The binder covered a surface formed by two helices and their adjoining loops, including the C-terminal tail, on a type II RES/Xre toxin-antitoxin system antitoxin from Chitinibacteraceae.

Target sequence: MTKAAVLPTSRHAVPNVAGVSRLRGLADQLGRATPGARIELIRAGMPAELVGDIAEAFDISKQQVYGVLHIPASTGARLTKENKTLGVAESERVARIVEITRAAVEAFGDERKAKRWLTSPSRSFNGATPFSMLDTEIGAQEVRRVLVVIQYGGVF

Starting 70-residue minibinder: SIPTEEEMKQKRKELKKAFYDLLDEYDEKGIDDFDIIQPKVTKILKDIGVEQTASANNIILEAFVFVKNN

A model of the two together, with the target as the first chain:
């Protein structure tokens, strides 16, 4: 990984371009990977700094991301500060978020709408957001099912 | 039989137009009640030949409303 460019400000800075590229690259990598390669990537552990990247990409709090990953915010912050990876279970949930985001983009044909749909309360999820459902495999399967129905319905 | 990719593309185009026309009509009338719109949605899906379960039809309607409003 090459060194990131210096940002002009700290708190109200231009969006993190490196983080956006990192997430897009990961989504492409996971989408092309065989099941075996995907398993190996998850077992190696994903960088903890992806939590911040996901939070920024979806315009949600890091706390909401940690909630889906089932990791205490203090633990996630420490791993990020120390430039460490997430555990296997958390890395699998990151891979799930990335995969389902890719599926949502395919269903809606628009990245901004897909991310907005994922973070909007929905009758299809009894008022929960699709993103919040991704903390369990059963919830993720329900989100996948709904996206397939949307895609067959030709909404976009 | 299983529709071809081209047949599916045409059905989706027809579906999209019919749904947006219906939603625009109901916007002009000031009707935004999901339960009032749903039977019209079901008829559109049936007429185009893509009707699914009631659950799936509701998912499709909600998605169209979302896209129209965002």
């Amino acid at each position: 990984m090459t060194k990131a460019a210096v940002l002009p400000t700290s708190r109200h800075a231009v969006p993190n371009v490196a983080g956006v590229s990192r997430l897009r690259g990961l989504a492409d990598q996971l989408g092309r990977a065989t099941p075996g390669a995907r398993i190996e990537l998850i077992r190696a552990g994903m960088p903890a700094e992806l939590v911040g990247d996901i939070a920024e990409a979806f315009d949600i709090s890091k706390q909401q991301v940690y909630g889906v990953l089932h990791i205490p915010a203090s633990t996630g912050a420490r791993l990020t500060k120390e430039n460490k990876t997430l555990g296997v279970a958390e890395s699998e949930r990151v891979a799930r978020i990335v995969e389902i985001t890719r599926a949502a983009v395919e269903a809606f044909g628009d990245e901004r709408k897909a991310k907005r749909w994922l973070t909007s309360p929905s009758r299809s999820f009894n008022g929960a957001t699709p993103f919040s459902m991704l903390d369990t495999e059963i919830g993720a399967q329900e989100v996948r099912r709904v996206l397939v129905v949307i895609q067959y319905g030709g909404v976009f | 039989s299983i529709p071809t990719e081209e047949e599916m593309k045409q059905k989706r185009k027809e579906l999209k137009k019919a749904f947006y026309d219906l939603l625009d009509e109901y916007d002009e009338k000031g009707i935004d009640d999901f339960d009032i719109i749903q039977p019209k949605v079901t008829k559109i899906l049936k007429d185009i030949g893509v009707e699914q379960t009631a659950s799936a039809n509701n998912i499709i309607l909600e998605a169209f409303v979302f896209v129209k409003n965002n």

All structures were computed, and each substitution's effect was inferred from those predictions rather than measured.

The binder's third helix made most of the starting contacts. Its I59, I60 and A63 lay against target V146, V149, I150 and G153, while its F66 sat among target F108, K113, R116 and W117. Binder E62 hydrogen-bonded to the target's S122–S124 loop, and the first helix reached the tail, G153–F156. Below, substitutions are always in the binder, residues numbered above 100 are the target's, and the baseline is the best design up to that point.

Trial 1 made F66V and N70Q, and the prediction was that they weakened binding. Binder F66 had touched target F108, K113, R116 and W117, whereas valine reached only R116. Q70 lay against K113 and R116 but lost the hydrogen bond N70 had made to R116. Either loss could have mattered, and the starting design remained the baseline.

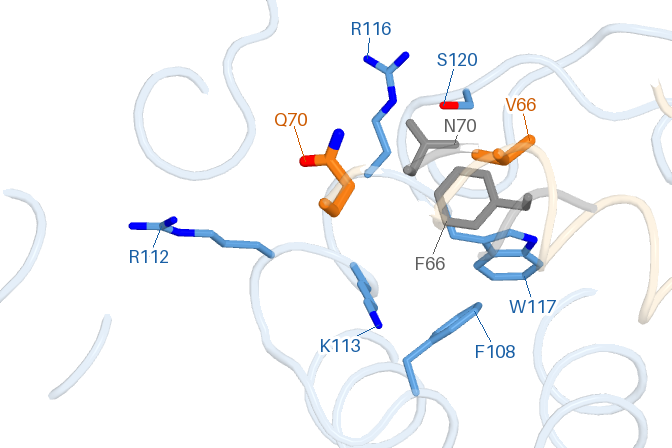
F66V and N70Q near target F108, K113, R116 and W117, with old side chains gray, new ones orange and target residues blue. Throughout, dashed lines are the polar contacts of just the one model drawn; the description keeps to bonds found in a majority of the models.

In trial 2, E62D with F66V yielded a binder predicted to grip the target less firmly than the baseline. It could not be placed reliably. Aspartate keeps glutamate's charge but is a carbon shorter, so it may have fallen short of target S122 and S124 just as the ring at binder position 66 was removed.

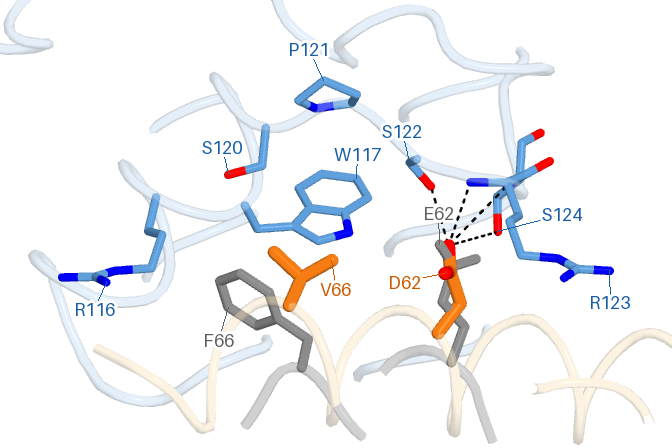
E62D and F66V near target R116, W117 and the S120–S124 loop.

With A63V and F66Y applied in trial 3, predicted binding was greatly reduced, and no trustworthy pose emerged. Binder A63 had fitted against target I150 and V155. A branched side chain there, or a hydroxyl on the neighboring ring at 66, could have crowded a snug fit.

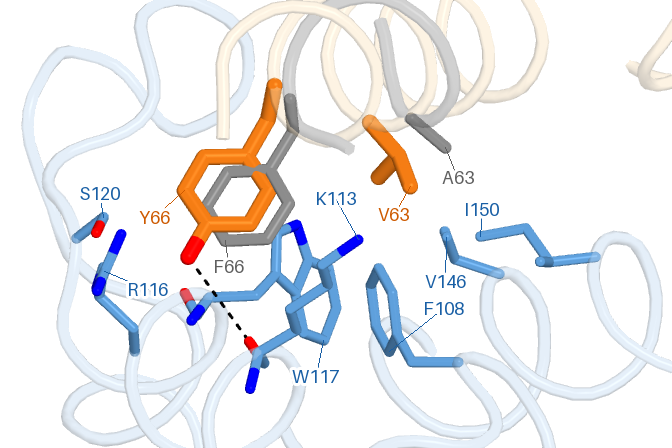
A63V and F66Y near target F108, W117, V146 and I150.

When A56M and N57R were made in trial 4, binding was expected to be comparable. Methionine reached target V149 and Y152, where alanine had only grazed V149, and binder position 57 stayed out of steady contact. The added nonpolar contact brought no evident gain, and the pair was not kept.

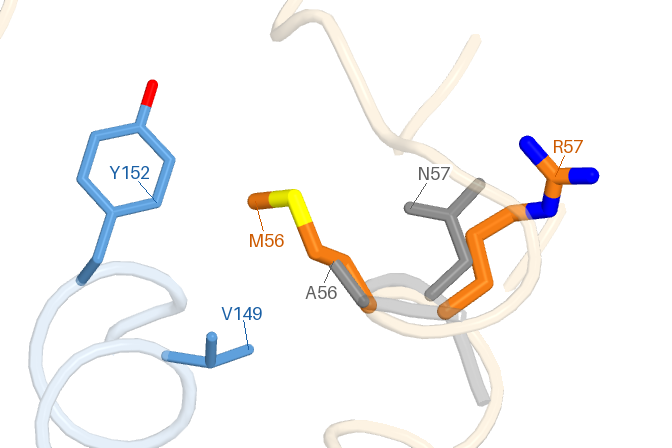
A56M and N57R with target V149 and Y152.

Under trial 5's L15E and Y20K, modelled binding was roughly preserved. Binder L15 had touched target G153 and Y20 had brushed V155, but neither charged replacement held a contact. Binder R12 and K16 also lost some hold on the tail, suggesting that these contacts contributed little in this pose. The baseline stood.

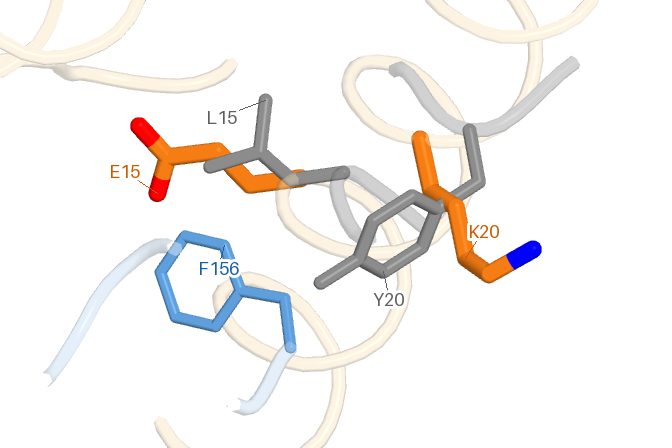
L15E and Y20K near target F156, with the old binder laid onto the new pose.

Trial 6 made K16E and F64K, which by prediction weakened binding severely. The variant had no dependable placement. Binder K16 had hydrogen-bonded to the backbone of target F156, and F64 had rested on V155. Glutamate might have been repelled by the target's terminal carboxylate, and lysine is a poor substitute for a ring beside valine.

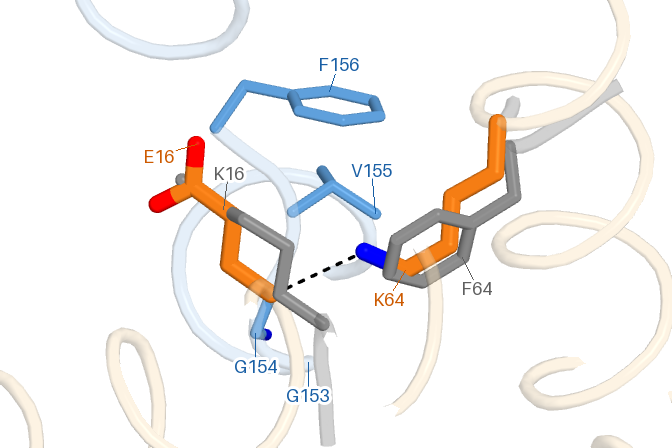
K16E and F64K beside target G153–F156.

In trial 7, F34Y with S55E gave a binder modelled to hold the target more firmly. Binder Y34 lay against target R123 as phenylalanine had. E55 formed a salt bridge with target R145, which serine had scarcely reached, although it also came near the like-charged E142. The bridge was the likelier cause, but was not tested alone. Both substitutions entered the baseline.

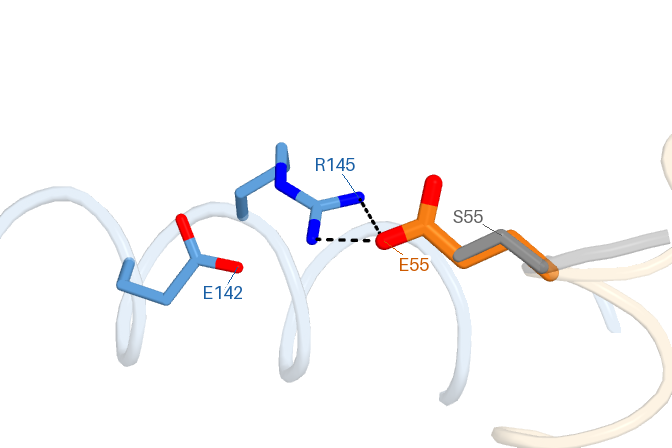
S55E with target E142 and R145.

With K46I and T53Y applied in trial 8, predicted binding was greatly enhanced. Binder Y53 met target F156, where threonine had made no steady contact, while position 46 stayed off the interface. The pose shifted: binder R12 came against F156, V67 left it, and D35 formed a salt bridge with target R123. Aromatic packing on the tail plausibly helped, though I46 may have acted through the binder's own fold. Both were carried forward.

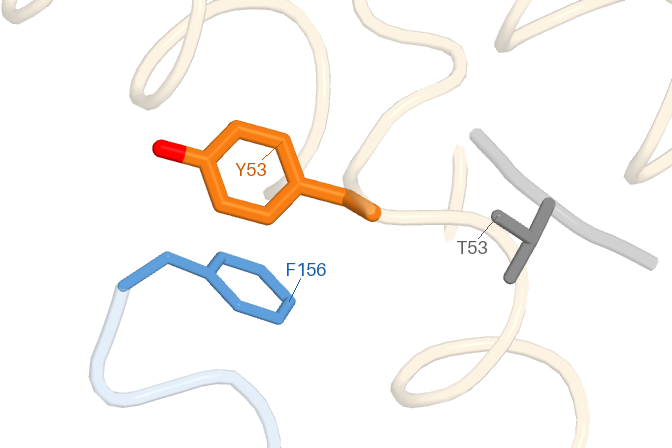
T53Y with target F156, the old binder laid onto the new pose.

When L15I and I59L were made in trial 9, binding was expected to be far poorer, with no reliable pose. In the baseline, binder L15 touched target F156, and I59 nestled against V146, V149 and I150. Both swaps kept size and hydrophobicity, which pointed to side-chain shape.

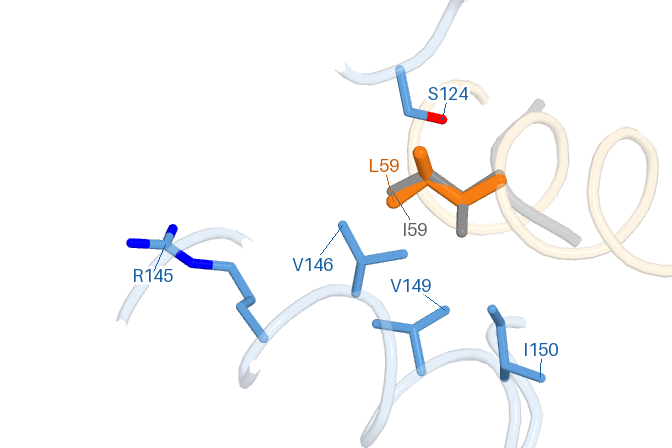
I59L near target V146, V149 and I150.

Under trial 10's L15V and I59L, modelled binding was badly impaired, and the placement was again uncertain. The shared I59L was a natural suspect. However, both variants also put a β-branched residue, less favorable in a helix, at binder position 15, so the cause stayed unresolved.

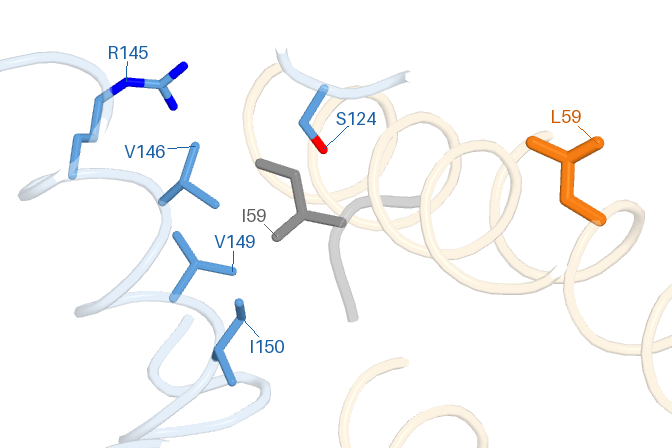
I59L near target V146, V149 and I150, with the variant laid onto the earlier design's pose.

Trial 11 made E55K and E62Q, and the prediction was that they weakened binding sharply. No convincing complex formed in the model. Lysine put a positive charge where the binder had paired with target R145, and glutamine removed the carboxylate that had accepted hydrogen bonds from the S122–S124 loop. Either could have been responsible.

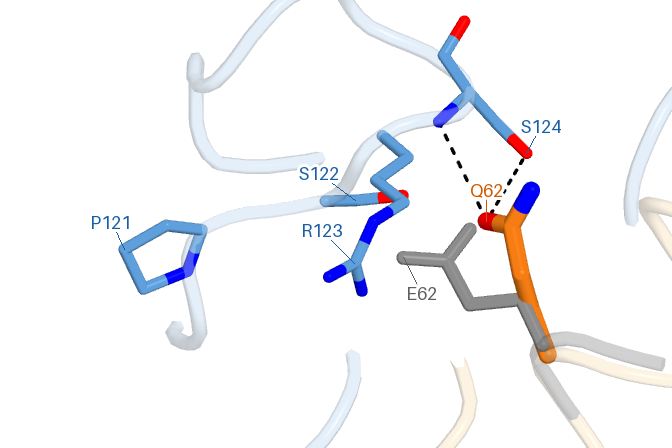
E62Q beside target P121–S124.

In trial 12, D35W with N70Y produced a binder predicted to grip far less firmly, with no credible pose. Tryptophan could not replace binder D35's salt bridge to target R123. Tyrosine added bulk where binder N70 had touched R116 and made a backbone hydrogen bond to R112. These polar edges may have been ill suited to large rings.

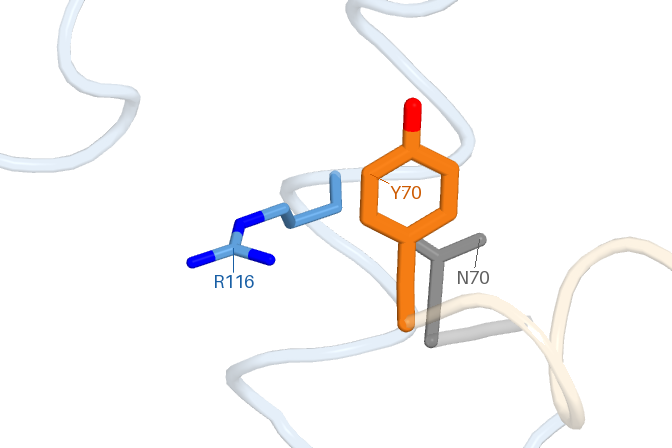
N70Y beside target R116.

With Y20R and D24K applied in trial 13, predicted binding was much reduced. Binder Y20 had by then gained a hydrogen bond to the backbone of target G153, whereas arginine only skimmed V155. Position 24 made no steady contact either way, and binder R12 left F156. Since Y20K had been tolerated earlier, Y20 may have mattered only after the pose shifted, or the added positive charge may have been at fault.

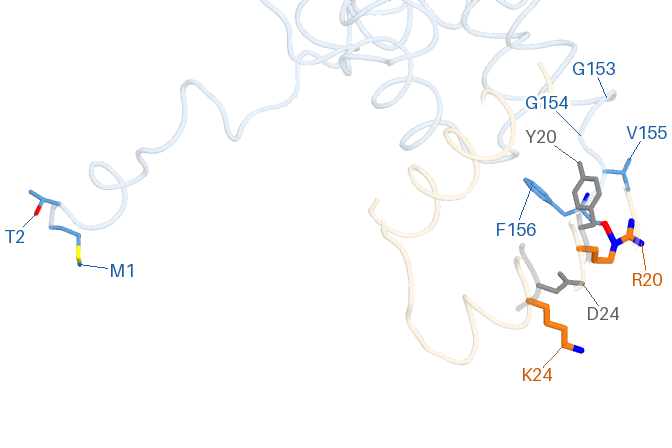
Y20R and D24K with the target's M1, T2 and G153–F156.

When L23M and I60V were made in trial 14, binding was expected to be poorer. Binder position 23 remained off the interface, and V60 touched target V149 and G153 as isoleucine had. Binder R12 left F156, but other contacts appeared, including L15 and Y53 on V155. The contacts did not clearly explain the decline.

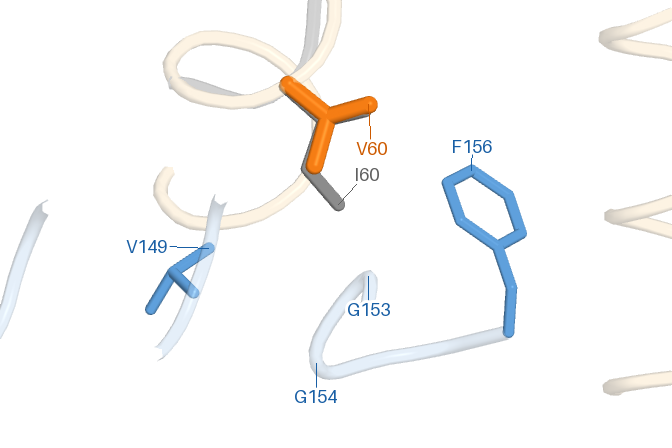
I60V near target V149, G153 and F156.

Under trial 15's R12A and E62D, modelled binding was heavily impaired. Binder A12 touched target Y152 in place of arginine's packing and backbone hydrogen bond at F156. D62 formed a salt bridge with R123 but lost glutamate's hydrogen bonds to the loop. The pose shifted, bringing the binder's N-terminal end onto the target and pulling Y34 and D35 off R123. As in trial 2, keeping the charge at 62 appeared insufficient, though neither trial isolated it.

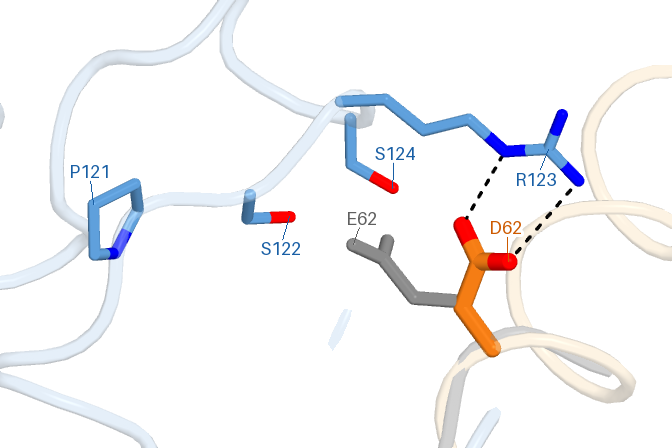
E62D beside target P121–S124.

Trial 16 made A56D and N57L, which by prediction strengthened binding. Both original residues had been at the fringe of contact. Binder D56 formed a salt bridge with target R145, lay against V149 and V155, and hydrogen-bonded to the V155 backbone. L57 settled on F156, joined by binder F19 and Y20 as R12 withdrew. Charge pairing and a fuller nonpolar cradle for F156 were both plausible causes, and the pair joined the baseline.

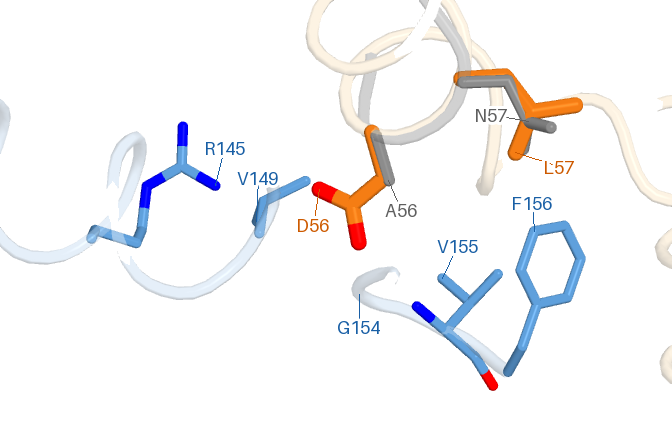
A56D and N57L near target R145, V149, V155 and F156.

In trial 17, K16Y with Y34E yielded a binder expected to hold the target less firmly. Binder Y16 lay on target G153 and G154 instead of F156, which also lost contact with binder L15 and F19. E34 exchanged ring packing on R123 for a salt bridge. That bridge apparently did not make up for the lost packing.

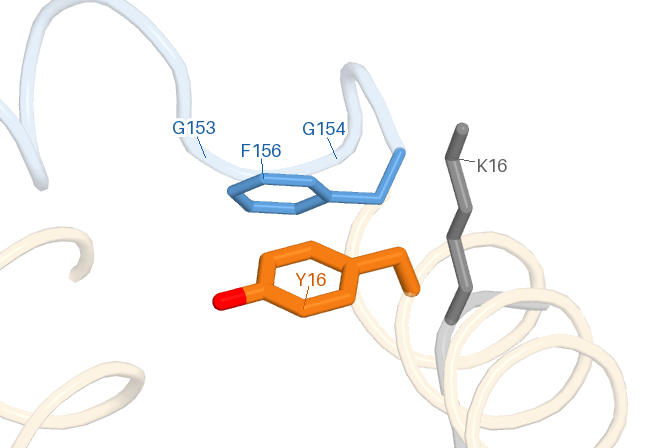
K16Y near target G153, G154 and F156.

With D56M and V67Y applied in trial 18, predicted binding was about maintained. Binder M56 touched target F156 but gave up aspartate's salt bridge and hydrogen bond. Y67 kept valine's contact with F108 and added packing and a backbone hydrogen bond at K113. Gains may have offset losses, or D56 may have been dispensable. The baseline was retained.

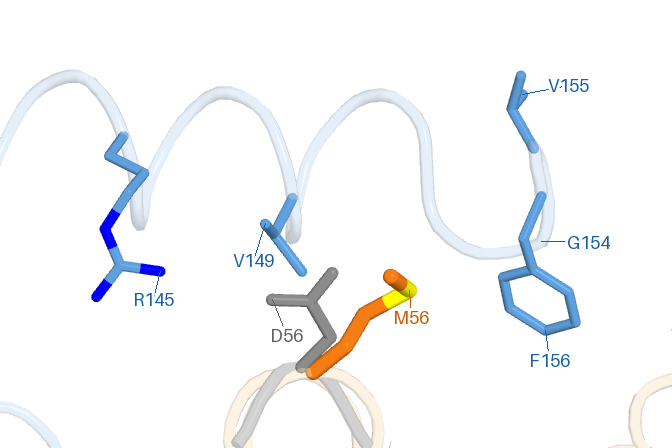
D56M near target R145, V149, V155 and F156.

The best design came from trial 16 and carried F34Y, K46I, T53Y, S55E, A56D and N57L. Its interface was modelled with confidence, and it was predicted to bind far better than the start.

Final sequence: SIPTEEEMKQKRKELKKAFYDLLDEYDEKGIDDYDIIQPKVTKILIDIGVEQYAEDLNIILEAFVFVKNN

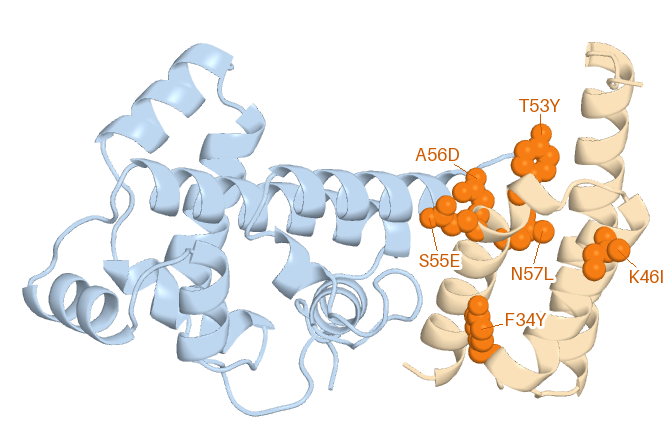
The final complex, with the target pale blue, the binder pale orange and side chains that differ from the start as orange spheres.

Overall, the predictions favored a close-fitting nonpolar face on the binder's third helix: I59, I60 and a small A63 against target V146, V149, I150 and G153, with F66 among F108, K113, R116 and W117. They also favored enclosing target V155 and F156 with aromatic and aliphatic side chains, supplied by binder L15, F19, Y20, Y53, L57 and the stem of K16. Around this core, they preferred glutamate at 62 for the S122–S124 loop, a ring at 34 and an acid at 35 for R123, and acids at 55 and, less certainly, 56 for R145.

Substitutions came in pairs, so individual effects remained inferences. The predictions argued against shortening or neutralizing E62, replacing F66, reshaping 59, 60 or 63, placing positive charge opposite target R145, putting large rings at 35 and 70, and disturbing the binder's packing around the target's tail.